Side-chain replacements in a nanobody directed at Trichuris FAM136A

A binder for this site on FAM136A from Trichuris must fit a largely helical surface where nonpolar side chains lie among acidic and amide groups. Covering the former sheds water favorably, but burying the latter is costly unless they find new hydrogen-bond partners. All structures and outcomes described here are computational predictions, judged at the interface, and none is measured.

Target sequence: MADPVASKLEDAIVNLVEDIDKTHIRPLQQKMYSCASKCCSDTSGNMQSVQSCISRCSSQTEKIGAYIQAEMEKLQNRVQRCEMACQDEVQDRATSANEKPNRKMLESCIAKCADDCLRALPNFRKRIVEYIEGSN

Starting nanobody, the initial lead: QVQLVESGGGLVQAGGSLRLSCAASGFIFILYDMYWYRQAPGKEREWVAAISRLGFRTEYADSVKGRFTISRDNAKNTVYLQMNSLKPEDTAVYYCYVNVNGDYWGQGTQVTVSA

Structure prediction before any mutation:
């Protein structure tokens, strides 16, 4: 699969995810599992009360997960909107010139989309990290 | 906890089509690449297709290129495998897979392609 522009952006996202996982997500997961383990040691409640206890342990992690998902969806949508705009522009020029769409122009436009999103990644990372840290 | 649940398998005649789904939970789905594997009776499990976390890159095993399409809906935490022009050799249990600091597999869904 040889789209070098999409590959560069996807590789940068892999690095961002691995970094946030090591520094922030794993410690949160450890806390969540420790909390759930304590719930299981309570022999005074019924099965339902233990399950409710466990569910409360994951509330913060679930909220953080939803935030990260929403931020990454914004990034995905940003790329998709930019690619659609590139396609429209190339088609409009082809129609005006009574020619077929210019593939080189499209590829160059899409490359700019990926570069713009790459430049936005530090801001996405910053918002995610601040949200996680602010939730503690 | 990570859970993957496949569905959509069944019996279909050669040349037919099926669409498999994998519902994912217990992890932040959009952050991970997703994969389909399959295992025919008496054979080793083999990779079929992959899709990158944002869906911009897909890869396929040579045996399925041009016939299968992987896609994902990050809002629904679901990955799909559209299988067209099915052949008897596509008969297998199909598994959804993700690496979330460890290997996680679904239970699998049976696909049977009759001649």

Numbering is sequential along each chain, not by an antibody scheme. Replacements are always in the binder.

The first design changes I to S at position 30 in CDR1, and L to Y at 54 and F to W at 56 in CDR2. The isoleucine touches target Q69, M72 and E73, the leucine I13 and Q76, and the phenylalanine E10, Q76 and V79. The combination is predicted to be very harmful, and no reliable pose emerges. Lost nonpolar contact or added bulk could be responsible.

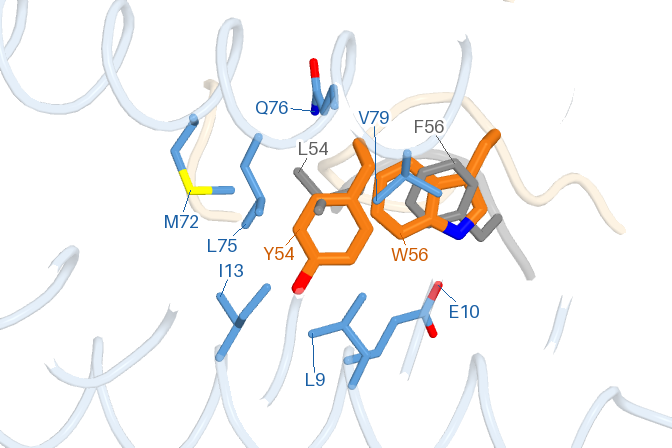
F to W at 56 and L to Y at 54 near target E10, I13 and Q76, with old side chains gray, new ones orange and target residues blue. Throughout, dashed lines are the polar contacts of just the one model drawn; a bond that most other predictions lack is treated as absent in the text.

Another design makes only I to S at position 30 and L to Y at 54, altering the same contacts around target M72 and I13. It is predicted to be harmful, though less so, and its placement is also uncertain. Serine may be too small and polar to cover M72.

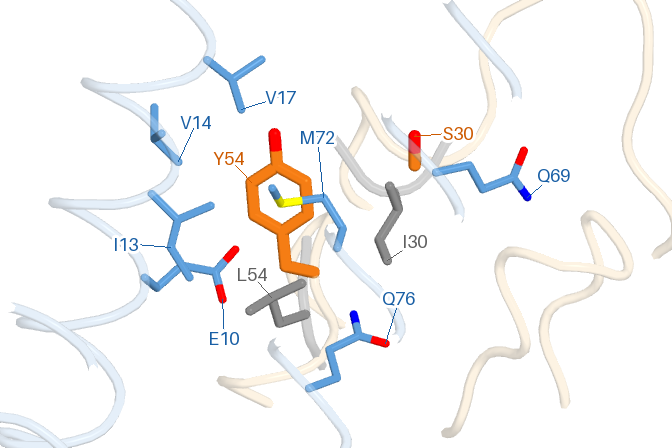
L to Y at 54 and I to S at 30 near target I13, Q69 and M72.

Next come I to L at position 28, R to D at 57 and E to D at 59. Binder I28 rests on target G65, I68 and Q69, R57 hydrogen-bonds to S7 and pairs with D11, and E59 grazes M1. Strong destabilization is predicted, with no dependable pose. Putting an acid where arginine faced D11 is a plausible cause.

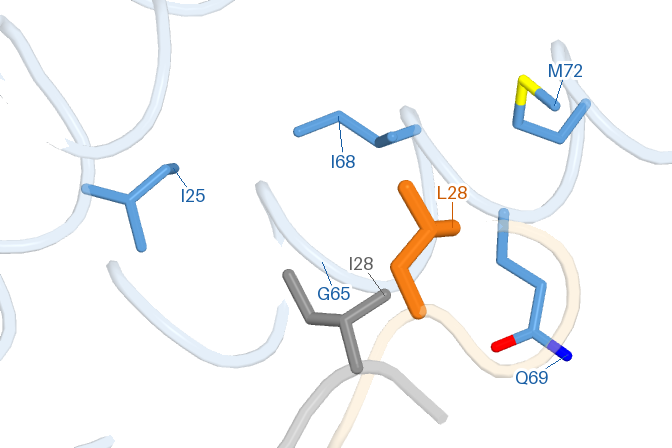
I to L at 28 near target G65, I68 and Q69.

R to I at position 53, where arginine lies against target I13 and V14, is combined with L to Y at 54 and F to W at 56, both beside Q76. This is predicted to stabilize the complex and becomes the current lead. Binder I53 packs against E10 and V14. Y54 touches E10, I13, M72 and Q76, hydrogen-bonding through its backbone to E10 and also to the backbone of M72. W56 extends to M1, A6 and L9, while L31 loses target I68. Since both aromatics appear in the first design, the difference probably lies in keeping I30, gaining I53, or both.

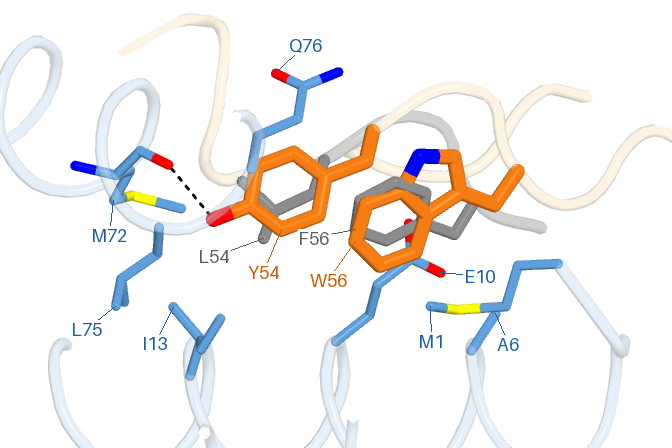
F to W at 56 and L to Y at 54 near target A6, E10, M72 and Q76.

In CDR1, I to L at position 30 accompanies L to R at 31. The old residues both touch target M72, with I30 also on Q69 and E73 and L31 on V17. The pair is predicted to be highly harmful and cannot be placed with confidence. A charge probably suits the nonpolar V17 patch poorly.

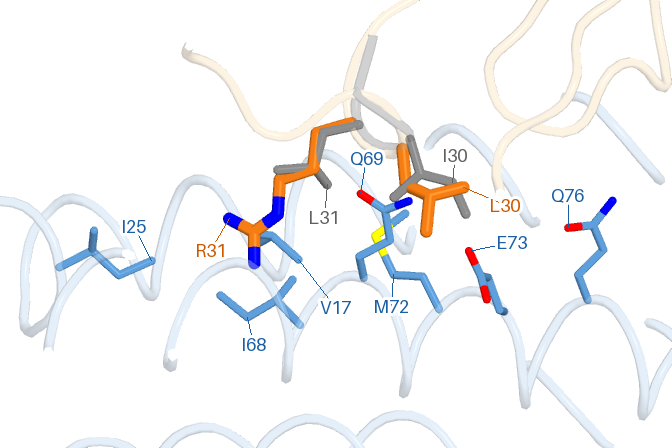
L to R at 31 and I to L at 30, overlaid on the lead's pose near target V17 and M72.

L to D at position 31 is then tested with S to Y at 52. The leucine covers target V17 and M72, and the serine hydrogen-bonds to E10. Prediction indicates severe destabilization and leaves the pose unresolved. Aspartate would again bring charge to a nonpolar patch, and tyrosine may be too long to reproduce the serine's bond.

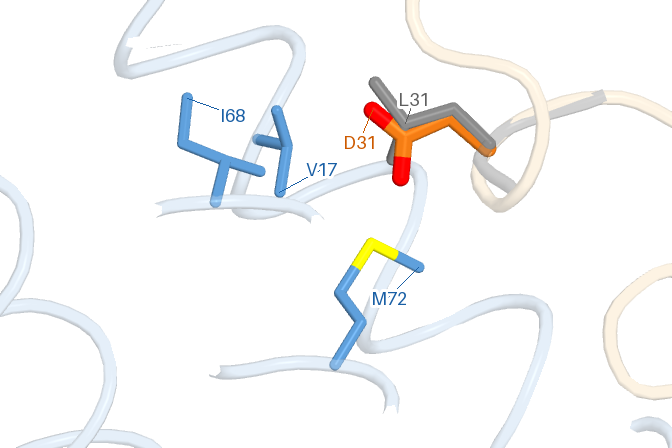
L to D at 31, overlaid on the lead's pose near target V17, I68 and M72.

The next design carries I to K at position 53 and Y to N at 54. Binder I53 contacts target E10 and V14, while Y54 spans E10, I13, M72 and Q76. These replacements are predicted to be very harmful, with no credible pose. Lysine might complement E10, but the loss of nonpolar packing probably matters more.

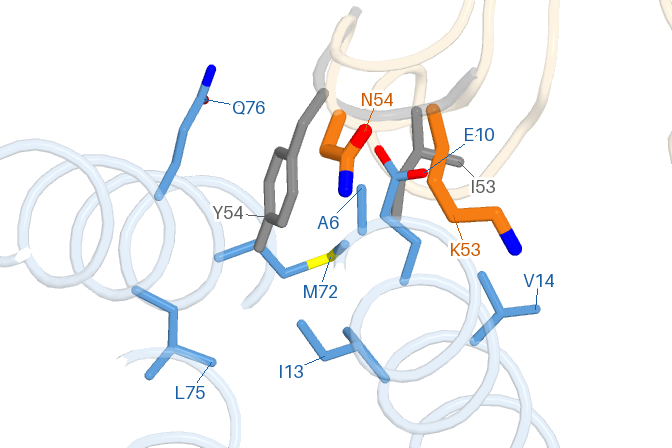
Y to N at 54 and I to K at 53, overlaid on the lead's pose near target E10, I13 and V14.

F to W at position 29, which only brushes target Q69, is paired with Y to R at 54, replacing the ring against I13 and M72. The complex is predicted to be greatly destabilized, its geometry uncertain. Arginine may pay too much to shed water among those nonpolar neighbors.

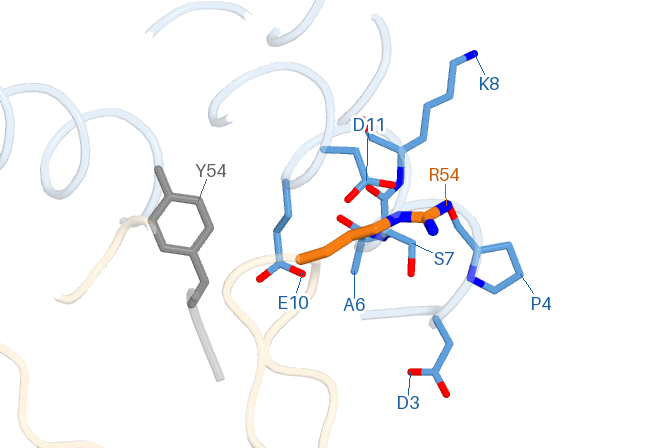
Y to R at 54, overlaid on the lead's pose near target A6, S7, E10 and D11.

A further design makes I to H at position 30 and R to Y at 57. The isoleucine packs against target Q69, M72 and E73, and the arginine, in the current lead, hydrogen-bonds to S7. The predicted harm is large, and no pose is trustworthy. Histidine may cover M72 poorly, while tyrosine removes positive charge from an acidic neighborhood.

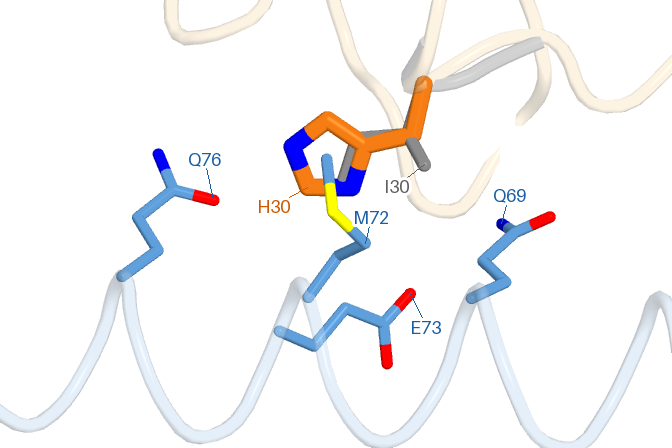
I to H at 30 near target Q69, M72 and E73.

L to M at position 31, beside target V17 and M72, comes with Y to R at 54, where the ring lies on E10, I13, M72 and Q76. This design is predicted to be strongly destabilizing and has no settled placement. Methionine is a conservative replacement, so suspicion falls on the recurring arginine, although it is never tested alone.

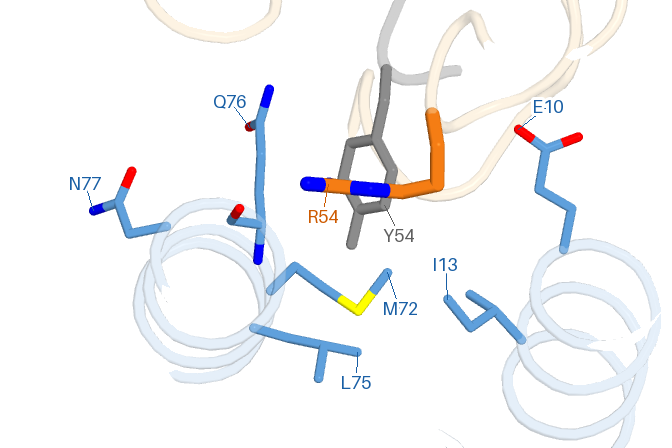
Y to R at 54 near target E10, I13, M72 and Q76.

L to V at position 31 shortens the side chain on target V17 and M72, while N to Q at 101 lengthens a CDR3 residue with no persistent contact. The pair is predicted to be helpful and is carried into the current lead. Binder V31 keeps both contacts, Q101 just reaches target D21 and R26, and I53 gains I13. A compact nonpolar residue may let the loops seat better, but these small shifts do not clearly explain the gain.

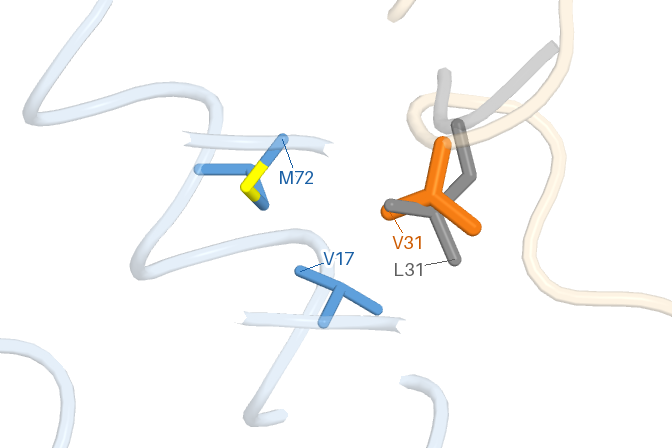
L to V at 31 near target V17 and M72.

Y to F at position 54 removes the hydroxyl from the ring beside target M72, and W to F at 56 shrinks the ring touching M1, A6, L9, E10 and V79. Stabilization is predicted, making this the current lead. Binder F54 keeps E10, I13 and Q76, and F56 keeps A6, E10 and V79. The backbones of binder G55 and F56 join that of F54 in hydrogen-bonding to E10, and binder I28 and I30 gain packing and a backbone bond, respectively, with Q69. Both F54 and V31 lose M72. Smaller rings may let the loop close around E10, outweighing the lost contacts.

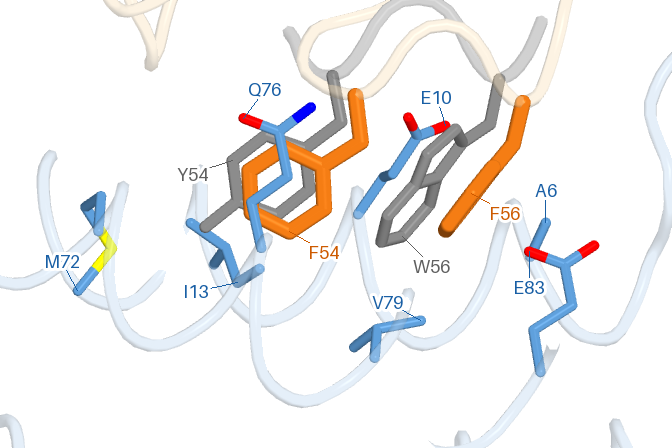
Y to F at 54 and W to F at 56 near target E10, I13, Q76 and V79.

The following design combines I to T at position 28, V to S at 31 and I to T at 53. The old residues cover target G65, I68 and Q69; V17; and E10, I13 and V14, respectively. It is predicted to be severely harmful, and no convincing pose is found. Small hydroxyl-bearing residues probably weaken several nonpolar contacts at once.

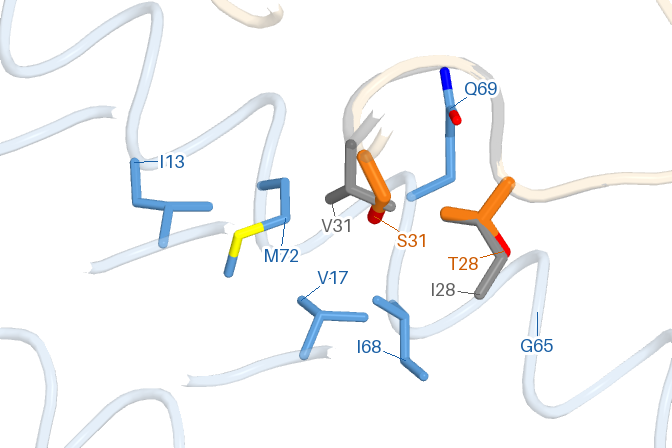
I to T at 28 and V to S at 31, overlaid on the lead's pose near target V17, I68 and Q69.

F to V at position 56 and R to Y at 57 replace the ring on target A6, E10 and V79 and the hydrogen-bond partner of S7. A large loss of stability is predicted, without a well-defined pose. Valine may fall short of V79, and tyrosine at 57 appears in a second unfavorable combination.

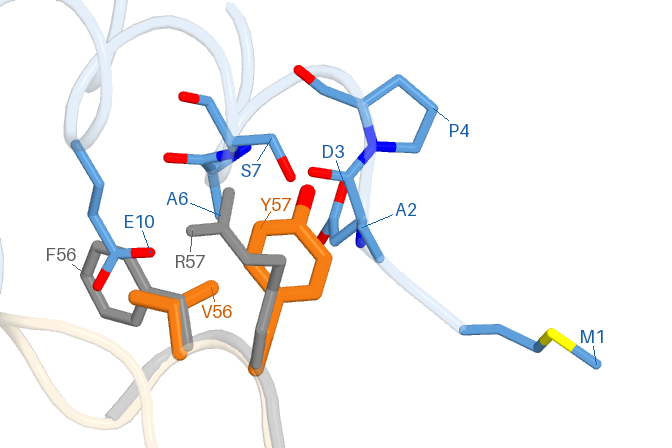
R to Y at 57 and F to V at 56, overlaid on the lead's pose near target A6, S7 and E10.

I to S at position 53 is joined by F to W at 54. Both old residues touch target E10 and I13, with the isoleucine also on V14 and the phenylalanine on Q76. The result is predicted to be very harmful. Binder S53 scarcely reaches E10 and V14, and although W54 adds L75 and V79, binder F56 loses V79. The larger ring may displace its neighbor while serine leaves a gap.

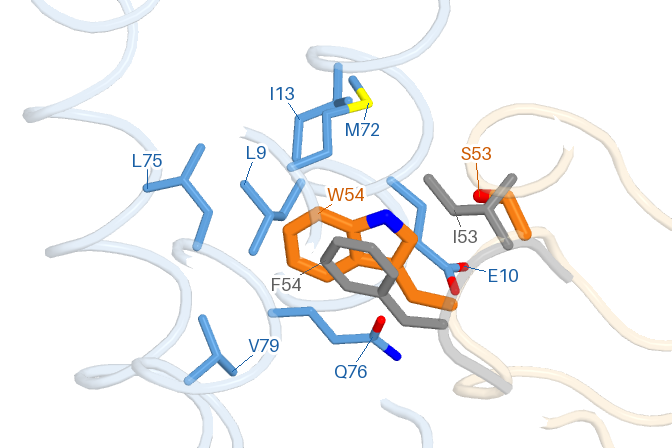
F to W at 54 and I to S at 53 near target I13, V14, L75 and V79.

I to P at position 53 and F to L at 54 alter those same contacts, and Q to G at 101 removes a side chain skimming target D21 and R26. Together they are predicted to destabilize the complex greatly. Binder P53 makes only faint contact with E10 and V14, G101 has no lasting contact, and I28 loses Q69. L54 keeps the ring's partners and adds L9, so weaker packing at 53 is the likelier cause.

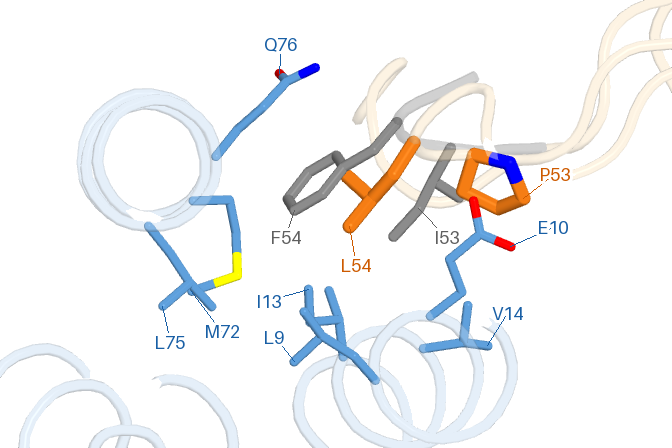
F to L at 54 and I to P at 53 near target E10, I13 and V14.

The best design overall carries L to V at position 31, R to I at 53, L to F at 54 and N to Q at 101, with 56 restored to phenylalanine. It is predicted to form a much more stable complex than the starting nanobody, with a confidently modelled interface.

Its sequence: QVQLVESGGGLVQAGGSLRLSCAASGFIFIVYDMYWYRQAPGKEREWVAAISIFGFRTEYADSVKGRFTISRDNAKNTVYLQMNSLKPEDTAVYYCYVNVQGDYWGQGTQVTVSA

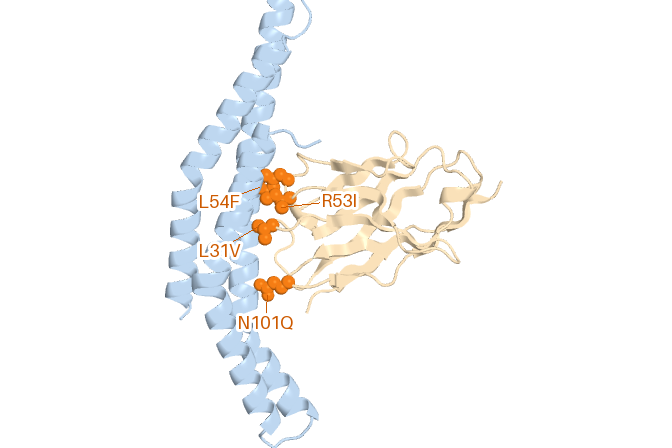
The whole final complex, with the target pale blue, the binder pale orange and side chains that differ from the start as orange spheres.

The predictions favor an interface carried by CDR1 and CDR2, though every design changes several positions, so individual preferences are inferred. In CDR1 they favor isoleucine at 28 and 30 against target I68, Q69 and M72, and a compact nonpolar residue at 31 against V17. In CDR2 they favor isoleucine at 53 over I13 and V14, and phenylalanine at 54 and 56 against I13, Q76 and V79. Target E10 is met by binder S52 and the backbone of 54 to 56, and target S7 by binder R57. The binder's framework N74 and N77, never varied, add hydrogen bonds around target Q69 and Q76. The predictions argue against charged or small polar side chains at the nonpolar positions, proline at 53, a small residue at 56, and giving up S52 or R57.